Target, an MPN domain-containing protein from unclassified Theionarchaea: MFLNQEQFRVILLDSKKRLIRTCIVSIGSLNAATVHPRDVYRPAITYGAASLILVHNHPSGDPTPSDQDILLAQQLYMCGSILDITVSDHAIIGTEGFVCLKEQELI

Starting antibody Fv, with VH and VL each numbered sequentially: VH: QVQLVQSGAEVKKPGASVKVSCKASGYIFLIGYLHWVRQAPGQGLEWIGKIEVLEVDTHFNQKFEDRATLTVDRSTSTVYMELSSLRSEDTAVYYCAKIGSVRSHYWGQGTTVTVSS VL: DIQMTQSPSSLSASVGDRVTITCRTSGNVGKYLAWYQQKPGKAPKLLIYNANNLADAVPSRFSGSGSGTDYTLTISSLQPEDFATYYCQHTYGSPSTFGGGTKVEIK

In silico complex, binder last:
Amino acid sequence: MFLNQEQFRVILLDSKKRLIRTCIVSIGSLNAATVHPRDVYRPAITYGAASLILVHNHPSGDPTPSDQDILLAQQLYMCGSILDITVSDHAIIGTEGFVCLKEQELI
Amino acid sequence: QVQLVQSGAEVKKPGASVKVSCKASGYIFLIGYLHWVRQAPGQGLEWIGKIEVLEVDTHFNQKFEDRATLTVDRSTSTVYMELSSLRSEDTAVYYCAKIGSVRSHYWGQGTTVTVSS
Amino acid sequence: DIQMTQSPSSLSASVGDRVTITCRTSGNVGKYLAWYQQKPGKAPKLLIYNANNLADAVPSRFSGSGSGTDYTLTISSLQPEDFATYYCQHTYGSPSTFGGGTKVEIK
């Protein structure tokens, strides 16, 4: 697993919350310009996902979300609601911990 | 910037209902939770419940579950908290708040509800 | 449901004293714990989020610590403006609950 750059992944789940697969969506600087909703939802639709979990890392090791992280997460969360493919959570992975944006009520 | 503006003070008789509004601006109204908290005179903070607007997902303190209702009007970006079967002990300041494990919290100005015979 | 036990319920201290307030949770809240200051007639003001992070514009004499089920708020050198009631709150899931409060009176 390559962790010295930001990677954005999607975990696809079926209607019983079982793992369908994990897809890498983007590598490098993450924001709304580099993570496009279609790249998240194309595989979700293709594989028939009922829900998904979003995951990305911070190479700094600090899982604290930036304003851009929050904006991107909110955009993707709203897309999921429209498509009826629920975003169950969005995790930001650091060296010693993680932050779950849905649990923190940011999405 | 986030603003939460609540409706004005209410005076009610025992047995009546009160409906307090909280108009939100400065964030994406559909995302996250809006919380309701009250504080009776000289007492501590008491969590009533929360609502996520997008899924209309509500959670309540067990104490209020039978009397409290949270609703939303998406067209006006407003959440409503209704408390029924009012008693004198429901006299309190009622707050809406955007809170959680985050660096900035936002509280409405509070709505005083007085229940007197 | 996670219950919050805050102690002491009140205390009196002199300017310059070190004050420690504790909050014990009935279950692990994963450092999703906030501390508030409230003065009469005002809405609560956030002091500490995520157990040990100082909120914006809060003086450095305030600090938080703890993990699991045991958390503390410390005021290293009490000032006259710190006369207030202090509350802990967990923000881990639902329901979210507040501690009973600690009233700090200056001698």
């Amino acid at each position: 697993m390559f962790l010295n750059q930001e990677q954005f992944r999607v975990i696809l789940l079926d209607s019983k919350k079982r793992l369908i697969r994990t897809c890498i969506v983007s590598i490098g600087s993450l924001n709304a310009a580099t993570v496009h909703p279609r790249d998240v939802y194309r595989p979700a639709i293709t594989y028939g996902a009922a829900s998904l979990i979003l995951v990305h890392n911070h190479p700094s090791g600090d899982p604290t979300p930036s304003d851009q992280d929050i904006l991107l997460a909110q955009q993707l969360y709203m897309c999921g609601s429209i498509l009826d493919i629920t975003v169950s959570d969005h995790a930001i992975i650091g060296t010693e911990g993680f932050v779950c944006l849905k649990e923190q009520e940011l999405i | 910037q986030v603003q939460l503006v609540q409706s004005g003070a209410e005076v009610k008789k025992p047995g009546a209902s009160v409906k307090v509004s909280c108009k939100a601006s400065g964030y994406i109204f559909l995302i996250g939770y809006l919380h309701w908290v009250r504080q009776a005179p000289g007492q501590g903070l008491e969590w009533i419940g929360k609502i996520e607007v997008l899924e209309v997902d509500t959670h309540f303190n067990q104490k209020f579950e039978d009397r409290a209702t949270l609703t939303v009007d998406r067209s006006t970006s407003t959440v409503y908290m209704e408390l029924s079967s009012l008693r004198s002990e429901d006299t309190a300041v009622y707050y809406c708040a955007k809170i959680g494990s985050v660096r900035s919290h936002y509280w409405g100005q509070g709505t005083t509800v007085t229940v007197s015979s | 449901d996670i219950q919050m036990t805050q102690s002491p319920s009140s205390l009196s201290a002199s300017v310059g004293d070190r004050v420690t307030i504790t909050c014990r949770t009935s279950g692990n809240v994963g450092k999703y714990l906030a501390w508030y200051q409230q003065k009469p007639g005002k809405a609560p003001k956030l002091l500490i989020y995520n157990a040990n992070n100082l909120a914006d514009a809060v003086p450095s004499r305030f600090s938080g610590s703890g993990s699991g089920t045991d958390y503390t708020l410390t005021i290293s050198s009490l000032q006259p403006e710190d006369f207030a009631t202090y509350y802990c709150q967990h923000t881990y899931g639902s329901p979210s609950t507040f501690g009973g409060g600690t009233k700090v009176e200056i001698k």

All complexes described here are computer models, and the binding outcomes are predicted from them rather than measured.

## Mutant 1

VH Lys50Phe replaces a CDR-H2 lysine that forms a salt bridge with target Glu105. Is the mutant expected to hold the target as well as the starting design does?

Prediction: No, it holds less well. The model finds no reliable pose. Phenylalanine probably leaves the glutamate short of a charged partner, so the starting design remains the working design.

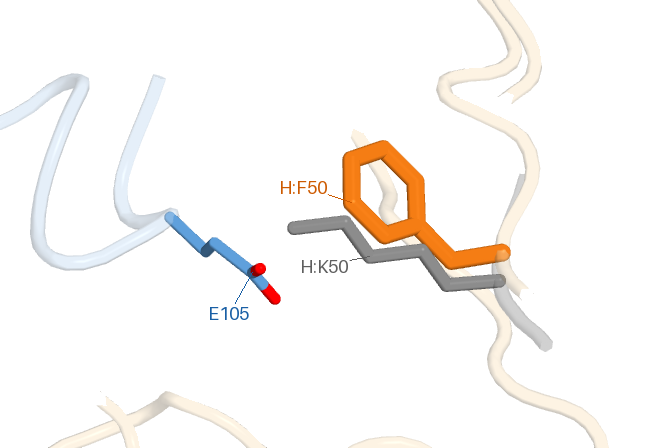
VH Lys50Phe beside target Glu105, with the old side chain gray, the new one orange and the target blue. Here and below, any dashes link polar atoms that lie close in one sampled model; the text follows the consensus of the predictions, so the two can differ.

## Mutant 2

The edits are VH Leu30Ile, VH Tyr33Gln and VL Tyr32Val. Leu30 has no lasting target contact, while the VH and VL tyrosines rest against target Glu105 and Gln104, respectively. A colleague expects poorer binding. Is that so?

Prediction: Yes, binding is weaker, and the edits are dropped. The binder's placement becomes uncertain. Removing both aromatic rings may cost contact surface, but no edit can be singled out.

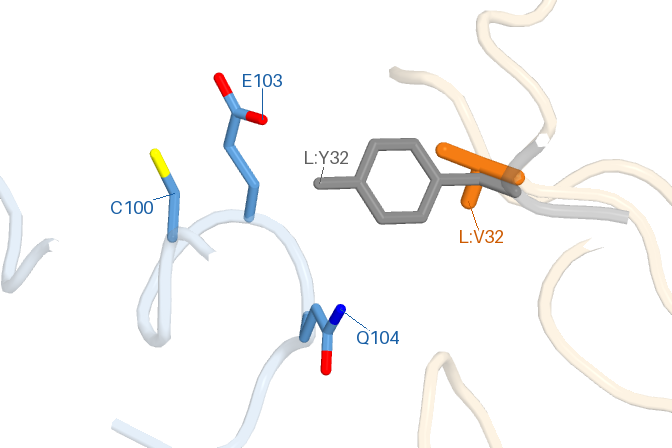
VL Tyr32Val, laid onto the earlier design's pose, near target Glu103 and Gln104.

## Mutant 3

VH Ile31Phe and VH Gly32Lys alter CDR-H1. Ile31 lies against target Gln74, Tyr77 and Met78, and Gly32 grazes target Glu105 and Ile107. Would you expect this pair to destabilise the complex?

Prediction: Yes, it is likely destabilised, and the working design stands. No dependable pose emerges. Enlarging neighbouring residues so close to the target may crowd the loop.

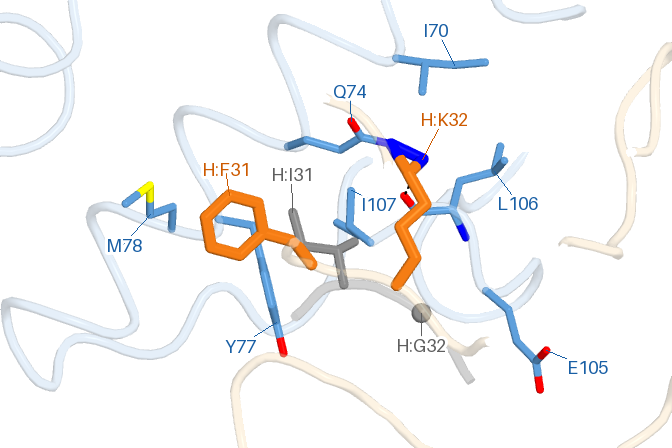
VH Ile31Phe and Gly32Lys with target residues including Gln74, Tyr77, Met78, Glu105 and Ile107.

## Mutant 4

VH Gly32Glu changes the same glycine, while VH Ser101Gly removes a CDR-H3 side chain that touches target Gln104. Is this predicted to improve on the working design?

Prediction: Yes, and it becomes the working design. Glu32 makes no persistent contact and Gly101 only brushes target Gln104, but VH Tyr33 now leans on target Ile107 and hydrogen-bonds to its backbone. The gain may come indirectly, from the loops settling differently.

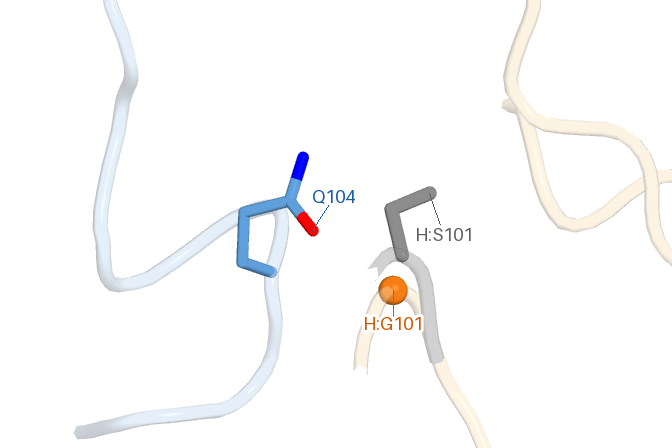
VH Ser101Gly beside target Gln104.

## Mutant 5

This mutant combines VH Ile31Trp, Tyr33Phe and Gly100Ser. Ile31 touches target Gln74, Met78 and Ile107. Tyr33 lies against target Glu105 and Ile107, hydrogen-bonding to Lys102 and the Ile107 backbone. Gly100 skims target Glu105. Should the binder hold on as well as before?

Prediction: No, it holds far less well and is set aside. The model cannot place it with confidence. Tryptophan's bulk, the missing tyrosine hydroxyl and the added side chain at 100 could each contribute.

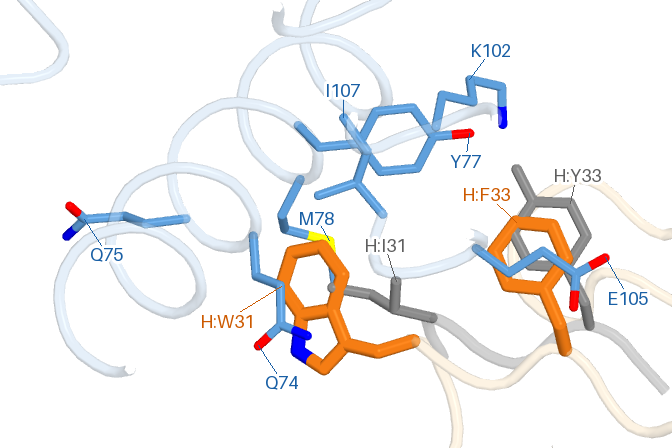
VH Ile31Trp and Tyr33Phe with target residues including Gln74, Met78, Lys102, Glu105 and Ile107.

## Mutant 6

The edits are VH Leu30Arg, VH Lys50Val and VL Tyr32Ile. Leu30 grazes target Met78, Lys50 pairs with target Glu105, and VL Tyr32 now hydrogen-bonds to target Glu103. Is a colleague justified in predicting weaker binding?

Prediction: Yes, it is much weaker, so nothing carries forward. The pose is unresolved. A plausible reason is that both target glutamates lose polar partners to hydrocarbon side chains.

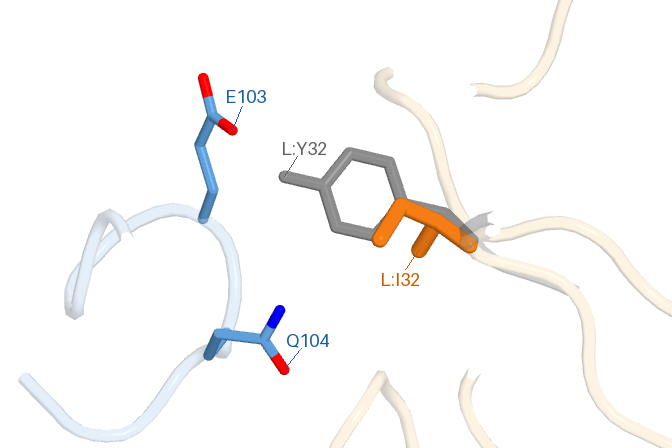
VL Tyr32Ile, laid onto the earlier design's pose, near target Glu103 and Gln104.

## Mutant 7

VH Glu32Gly restores the original glycine, alongside VH Glu52Asp and Ile99Leu. Glu32 has no regular target partner, Glu52 hydrogen-bonds to target Tyr77, and Ile99 brushes target Glu105. Would you expect a less stable complex?

Prediction: No, it is likely stabilised, and all three edits enter the working design. Asp52 keeps the hydrogen bond and forms a salt bridge with target Lys102, as Glu52 did at the start. Gly32 and Leu99 make only glancing contacts, and VH Tyr33 lets go of target Ile107. The shorter acid may meet the lysine more favorably, though it is not tested alone.

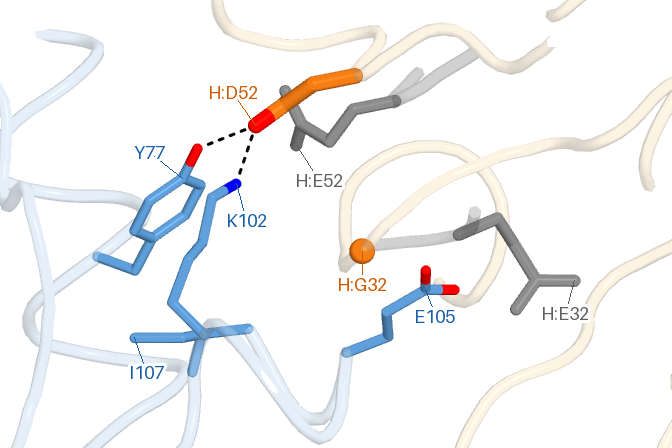
VH Glu52Asp and Glu32Gly with target Tyr77, Lys102, Glu105 and Ile107.

## Mutant 8

Here the edits are VH Tyr27Trp, Lys50Arg and Val102Lys. Tyr27 has no settled target contact, Lys50 bridges to target Glu105, and Val102 sits against target Leu106. Is the mutant predicted to be an improvement?

Prediction: No, it is a large step backward and is discarded. No trustworthy pose results. Arginine preserves the charge at 50 but changes its shape, and lysine may suit a leucine neighbour poorly. Their effects cannot be separated from the tryptophan's.

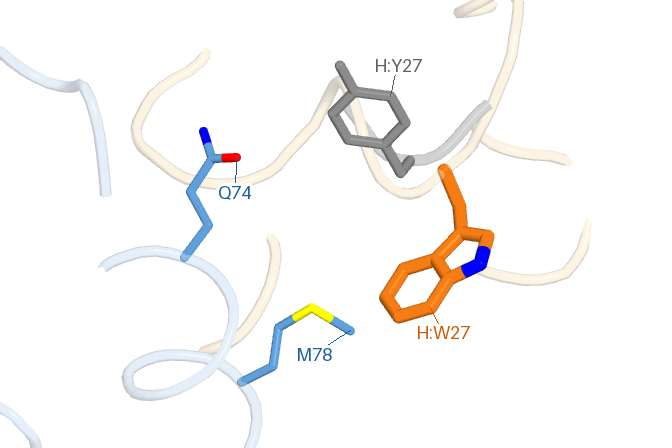
VH Tyr27Trp near target Gln74 and Met78.

## Mutant 9

VH Leu54Gly removes a CDR-H2 side chain that covers Tyr77, Met78 and Ser81 on a target helix. Is the binder expected to hold on as well without it?

Prediction: Yes, about as well, and the working design stays unchanged. Gly54 loses touch with the target, and VH Asp52 loses its hydrogen bond to target Tyr77. Meanwhile, VH Leu30 settles against target Met78 and VH His35 against target Glu105, which may compensate.

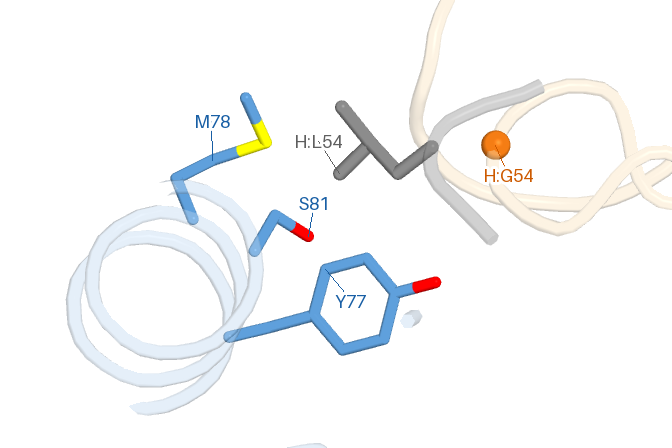
VH Leu54Gly beside target Tyr77, Met78 and Ser81.

## Mutant 10

The edits are VH Ile31Glu, Gly100Tyr and Gly101His. Ile31 contacts target Gln74, Met78 and Ile107. Gly100 skims target Gln104 and Glu105, and Gly101 shares a backbone hydrogen bond with that glutamine. A colleague predicts poorer binding. Do you agree?

Prediction: Yes, it is far poorer, and the edits are abandoned. The binder has no convincing placement. A charge on a largely nonpolar patch and rings where CDR-H3 approaches the target closely are both plausible causes.

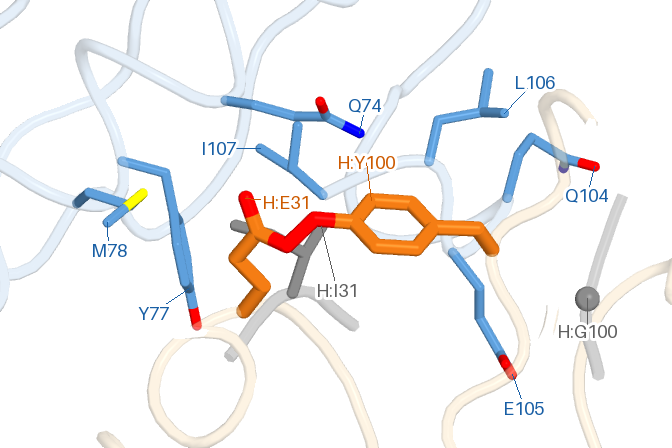
VH Ile31Glu and Gly100Tyr with target residues including Gln74, Met78, Gln104, Glu105 and Ile107.

## Mutant 11

VH Gly100Pro alone changes the glycine that lightly touches target Gln104 and Glu105. Would you expect it to destabilise the complex?

Prediction: Yes, the complex is likely destabilised, so glycine stays. Pro100 makes no sustained target contact. The loop may need glycine's small size or backbone freedom, which would also fit the serine and tyrosine mutants.

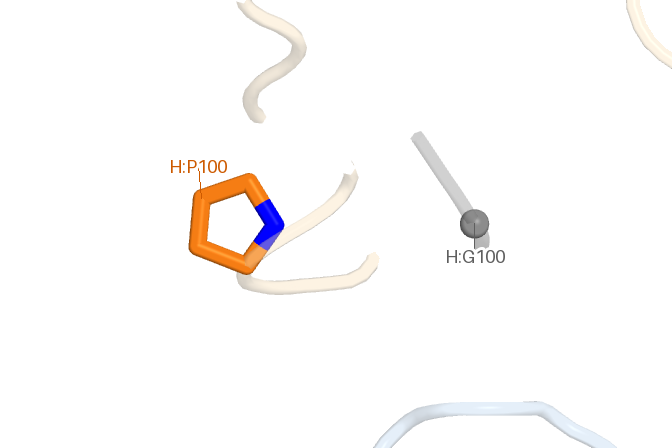
VH Gly100Pro, with the old binder laid onto the new pose and no target residue close enough to draw.

## Mutant 12

VH Ile28Asn changes a CDR-H1 residue that touched target Met78 at the start but no longer does so consistently. Is an improvement predicted?

Prediction: Yes, and this becomes the working design. Asn28 just reaches target Met78. VH His35 rests against target Glu105 and the VH Gly101 backbone gains a hydrogen bond to target Gln104, while VH Ile31 leaves target Ile107. A polar residue may suit this edge of the interface, but its own faint contact does not explain the gain.

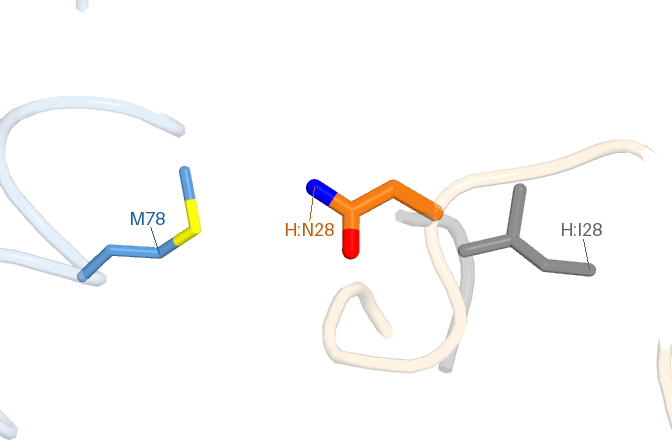
VH Ile28Asn beside target Met78.

## Mutant 13

VH Leu54Asn, Glu55Phe and Asp57Glu remodel CDR-H2. Leu54 covers target Tyr77, Met78 and Ser81, Glu55 touches and hydrogen-bonds to that serine, and Asp57 has no stable contact. Should the mutant hold the target as well as before?

Prediction: Yes, about equally well, and it is not adopted. Asn54 hydrogen-bonds to target Ser81 and the Tyr77 backbone. Phe55 spreads over target Tyr77, Gly80, Ser81 and Ile85 to Val87, while Glu57 stays unengaged. The added surface may merely offset lost hydrogen bonds, including that from VH Gly101 to target Gln104.

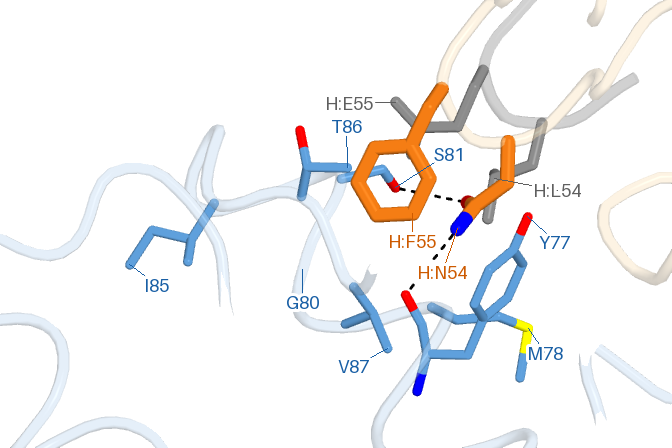
VH Glu55Phe and Leu54Asn with target residues including Tyr77, Ser81, Ile85, Thr86 and Val87.

## Mutant 14

VH Leu54Asn now accompanies VL Val29Ile and VL Tyr32Lys. Leu54 lies on the same target helix, Val29 makes no firm contact, and VL Tyr32 rests on target Glu103. A colleague expects weaker binding. What is your view?

Prediction: Binding is stronger, and this is the new working design. VL Lys32 adds a salt bridge to target Glu103, VH Asn54 hydrogen-bonds to target Tyr77 and Ser81, and VL Ile29 stays out of contact. VH Leu30 and Ile31 extend their contacts, although VH Asp52, Glu55 and Gly101 each lose a hydrogen bond. The new charge pair is a likely contributor, but no mutant isolates it.

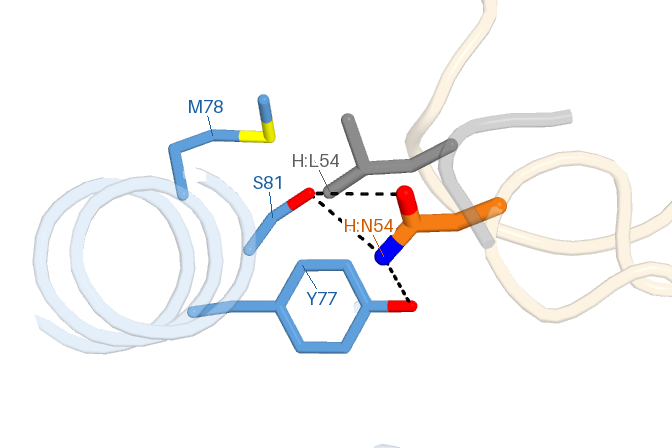
VH Leu54Asn beside target Tyr77, Met78 and Ser81.

## Mutant 15

The edits are VH Tyr33Gln, VH Gly100Ile and VL Asn50Asp. Tyr33 lies against target Lys102 and Glu105, Gly100 grazes target Gln104 and Glu105, and VL Asn50 hydrogen-bonds to that glutamine. Would you expect the complex to be destabilised?

Prediction: Yes, severely, and the working design is retained. Gln33 keeps only the Glu105 contact, while Ile100 and Asp50 merely brush the target. VH Val102 leaves target Leu106, and VL Lys32 lies less closely against target Glu103. Bulk at VH 100 may displace CDR-H3, and the lost VL hydrogen bond may add to the cost.

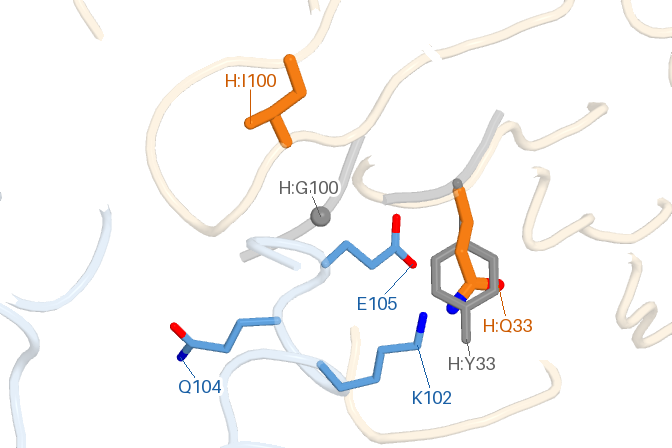
VH Tyr33Gln and Gly100Ile with target Lys102, Gln104 and Glu105.

## Mutant 16

VH Gly32Leu and Tyr33Phe change adjacent residues. Gly32 shares a backbone hydrogen bond with target Ile107, and Tyr33 contacts target Lys102 and Glu105. Is the pair predicted to improve the working design?

Prediction: No, it is a step backward and is not kept. Leu32 loses the backbone bond, and Phe33 touches target Glu105 and Ile107. VH Ile31 loses its Ile107 contact, while VH Glu55 and Gly101 gain polar ones. A shifted CDR-H1 may be responsible, though the earlier glutamate at 32 shows that glycine is not always required.

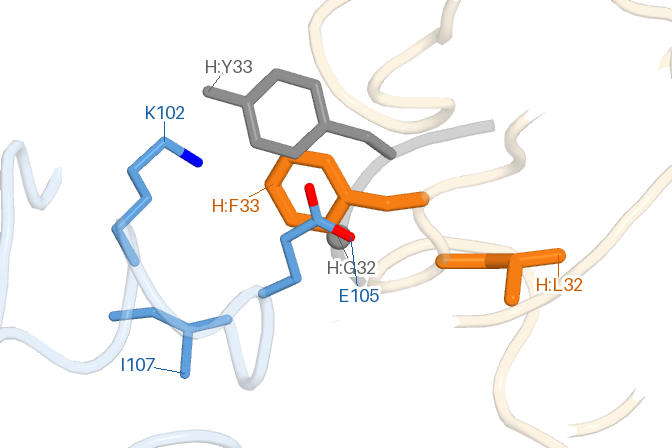
VH Tyr33Phe and Gly32Leu with target Lys102, Glu105 and Ile107.

## Mutant 17

VH Tyr33Lys replaces the ring lying against target Lys102 and Glu105 with a positively charged side chain. Is the mutant expected to hold on as well as before?

Prediction: Yes, just about as well, so the working design stands. Lys33 still touches target Glu105 but sits near the like charge of target Lys102, and VH Lys50 loses its salt bridge. VH Glu55 gains a salt bridge to target Lys102 and a hydrogen bond to target Tyr77. These changes may cancel, suggesting that a ring at 33 is not essential.

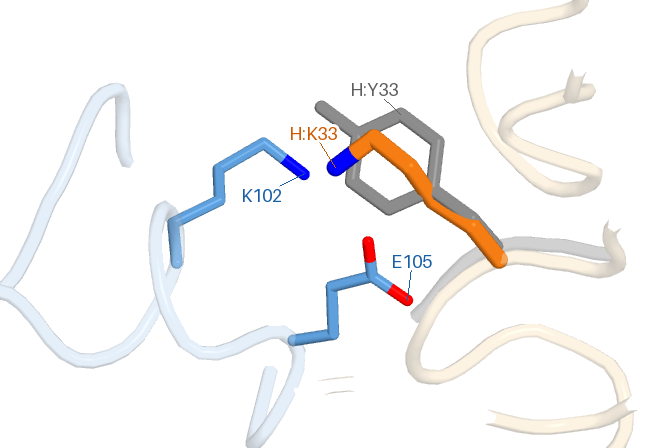
VH Tyr33Lys beside target Lys102 and Glu105.

## The final design

The best design overall is mutant 14: VH: QVQLVQSGAEVKKPGASVKVSCKASGYNFLIGYLHWVRQAPGQGLEWIGKIDVNEVDTHFNQKFEDRATLTVDRSTSTVYMELSSLRSEDTAVYYCAKLGGVRSHYWGQGTTVTVSS VL: DIQMTQSPSSLSASVGDRVTITCRTSGNIGKKLAWYQQKPGKAPKLLIYNANNLADAVPSRFSGSGSGTDYTLTISSLQPEDFATYYCQHTYGSPSTFGGGTKVEIK

It carries VH Ile28Asn, Glu52Asp, Leu54Asn, Ile99Leu and Ser101Gly, plus VL Val29Ile and Tyr32Lys. It is predicted to bind far better than the starting design, and its interface is modelled with confidence.

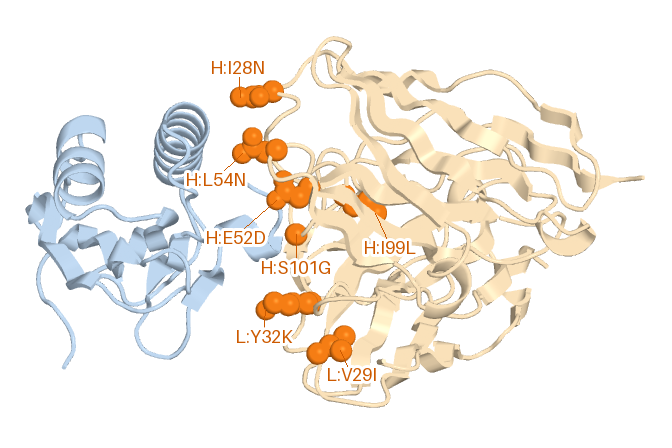
The whole final complex, with the target pale blue, the binder pale orange and side chains that differ from the start as orange spheres.

## What the predictions favor

Along target Lys102 to Glu105, the predictions favor complementary charges and hydrogen bonds. VH Asp52 meets Lys102, VL Lys32 meets Glu103, VL Asn50 meets Gln104, and VH Lys50 and His35 meet Glu105. Every mutant replacing VH Lys50 fares worse, although only phenylalanine is tested alone and the salt bridge can lapse without a net loss.

Nonpolar side chains cover target Met78, Leu106 and Ile107, through VH Leu30, Ile31 and Val102. Polar asparagine is favored at VH 28 and fits at VH 54, beside target Tyr77 and Ser81. Glycines at VH 32, 100 and 101 appear to let the loops approach closely, with 32 and 101 bonding to the target backbone.

The predictions argue against replacing VH Gly100. More tentatively, since these edits come only in combinations, they disfavor aromatic or acidic residues at VH 31, lysine at VH 102, and valine or isoleucine at VL 32. VH 54 tolerates glycine and VH 33 tolerates lysine, but neither brings a predicted gain.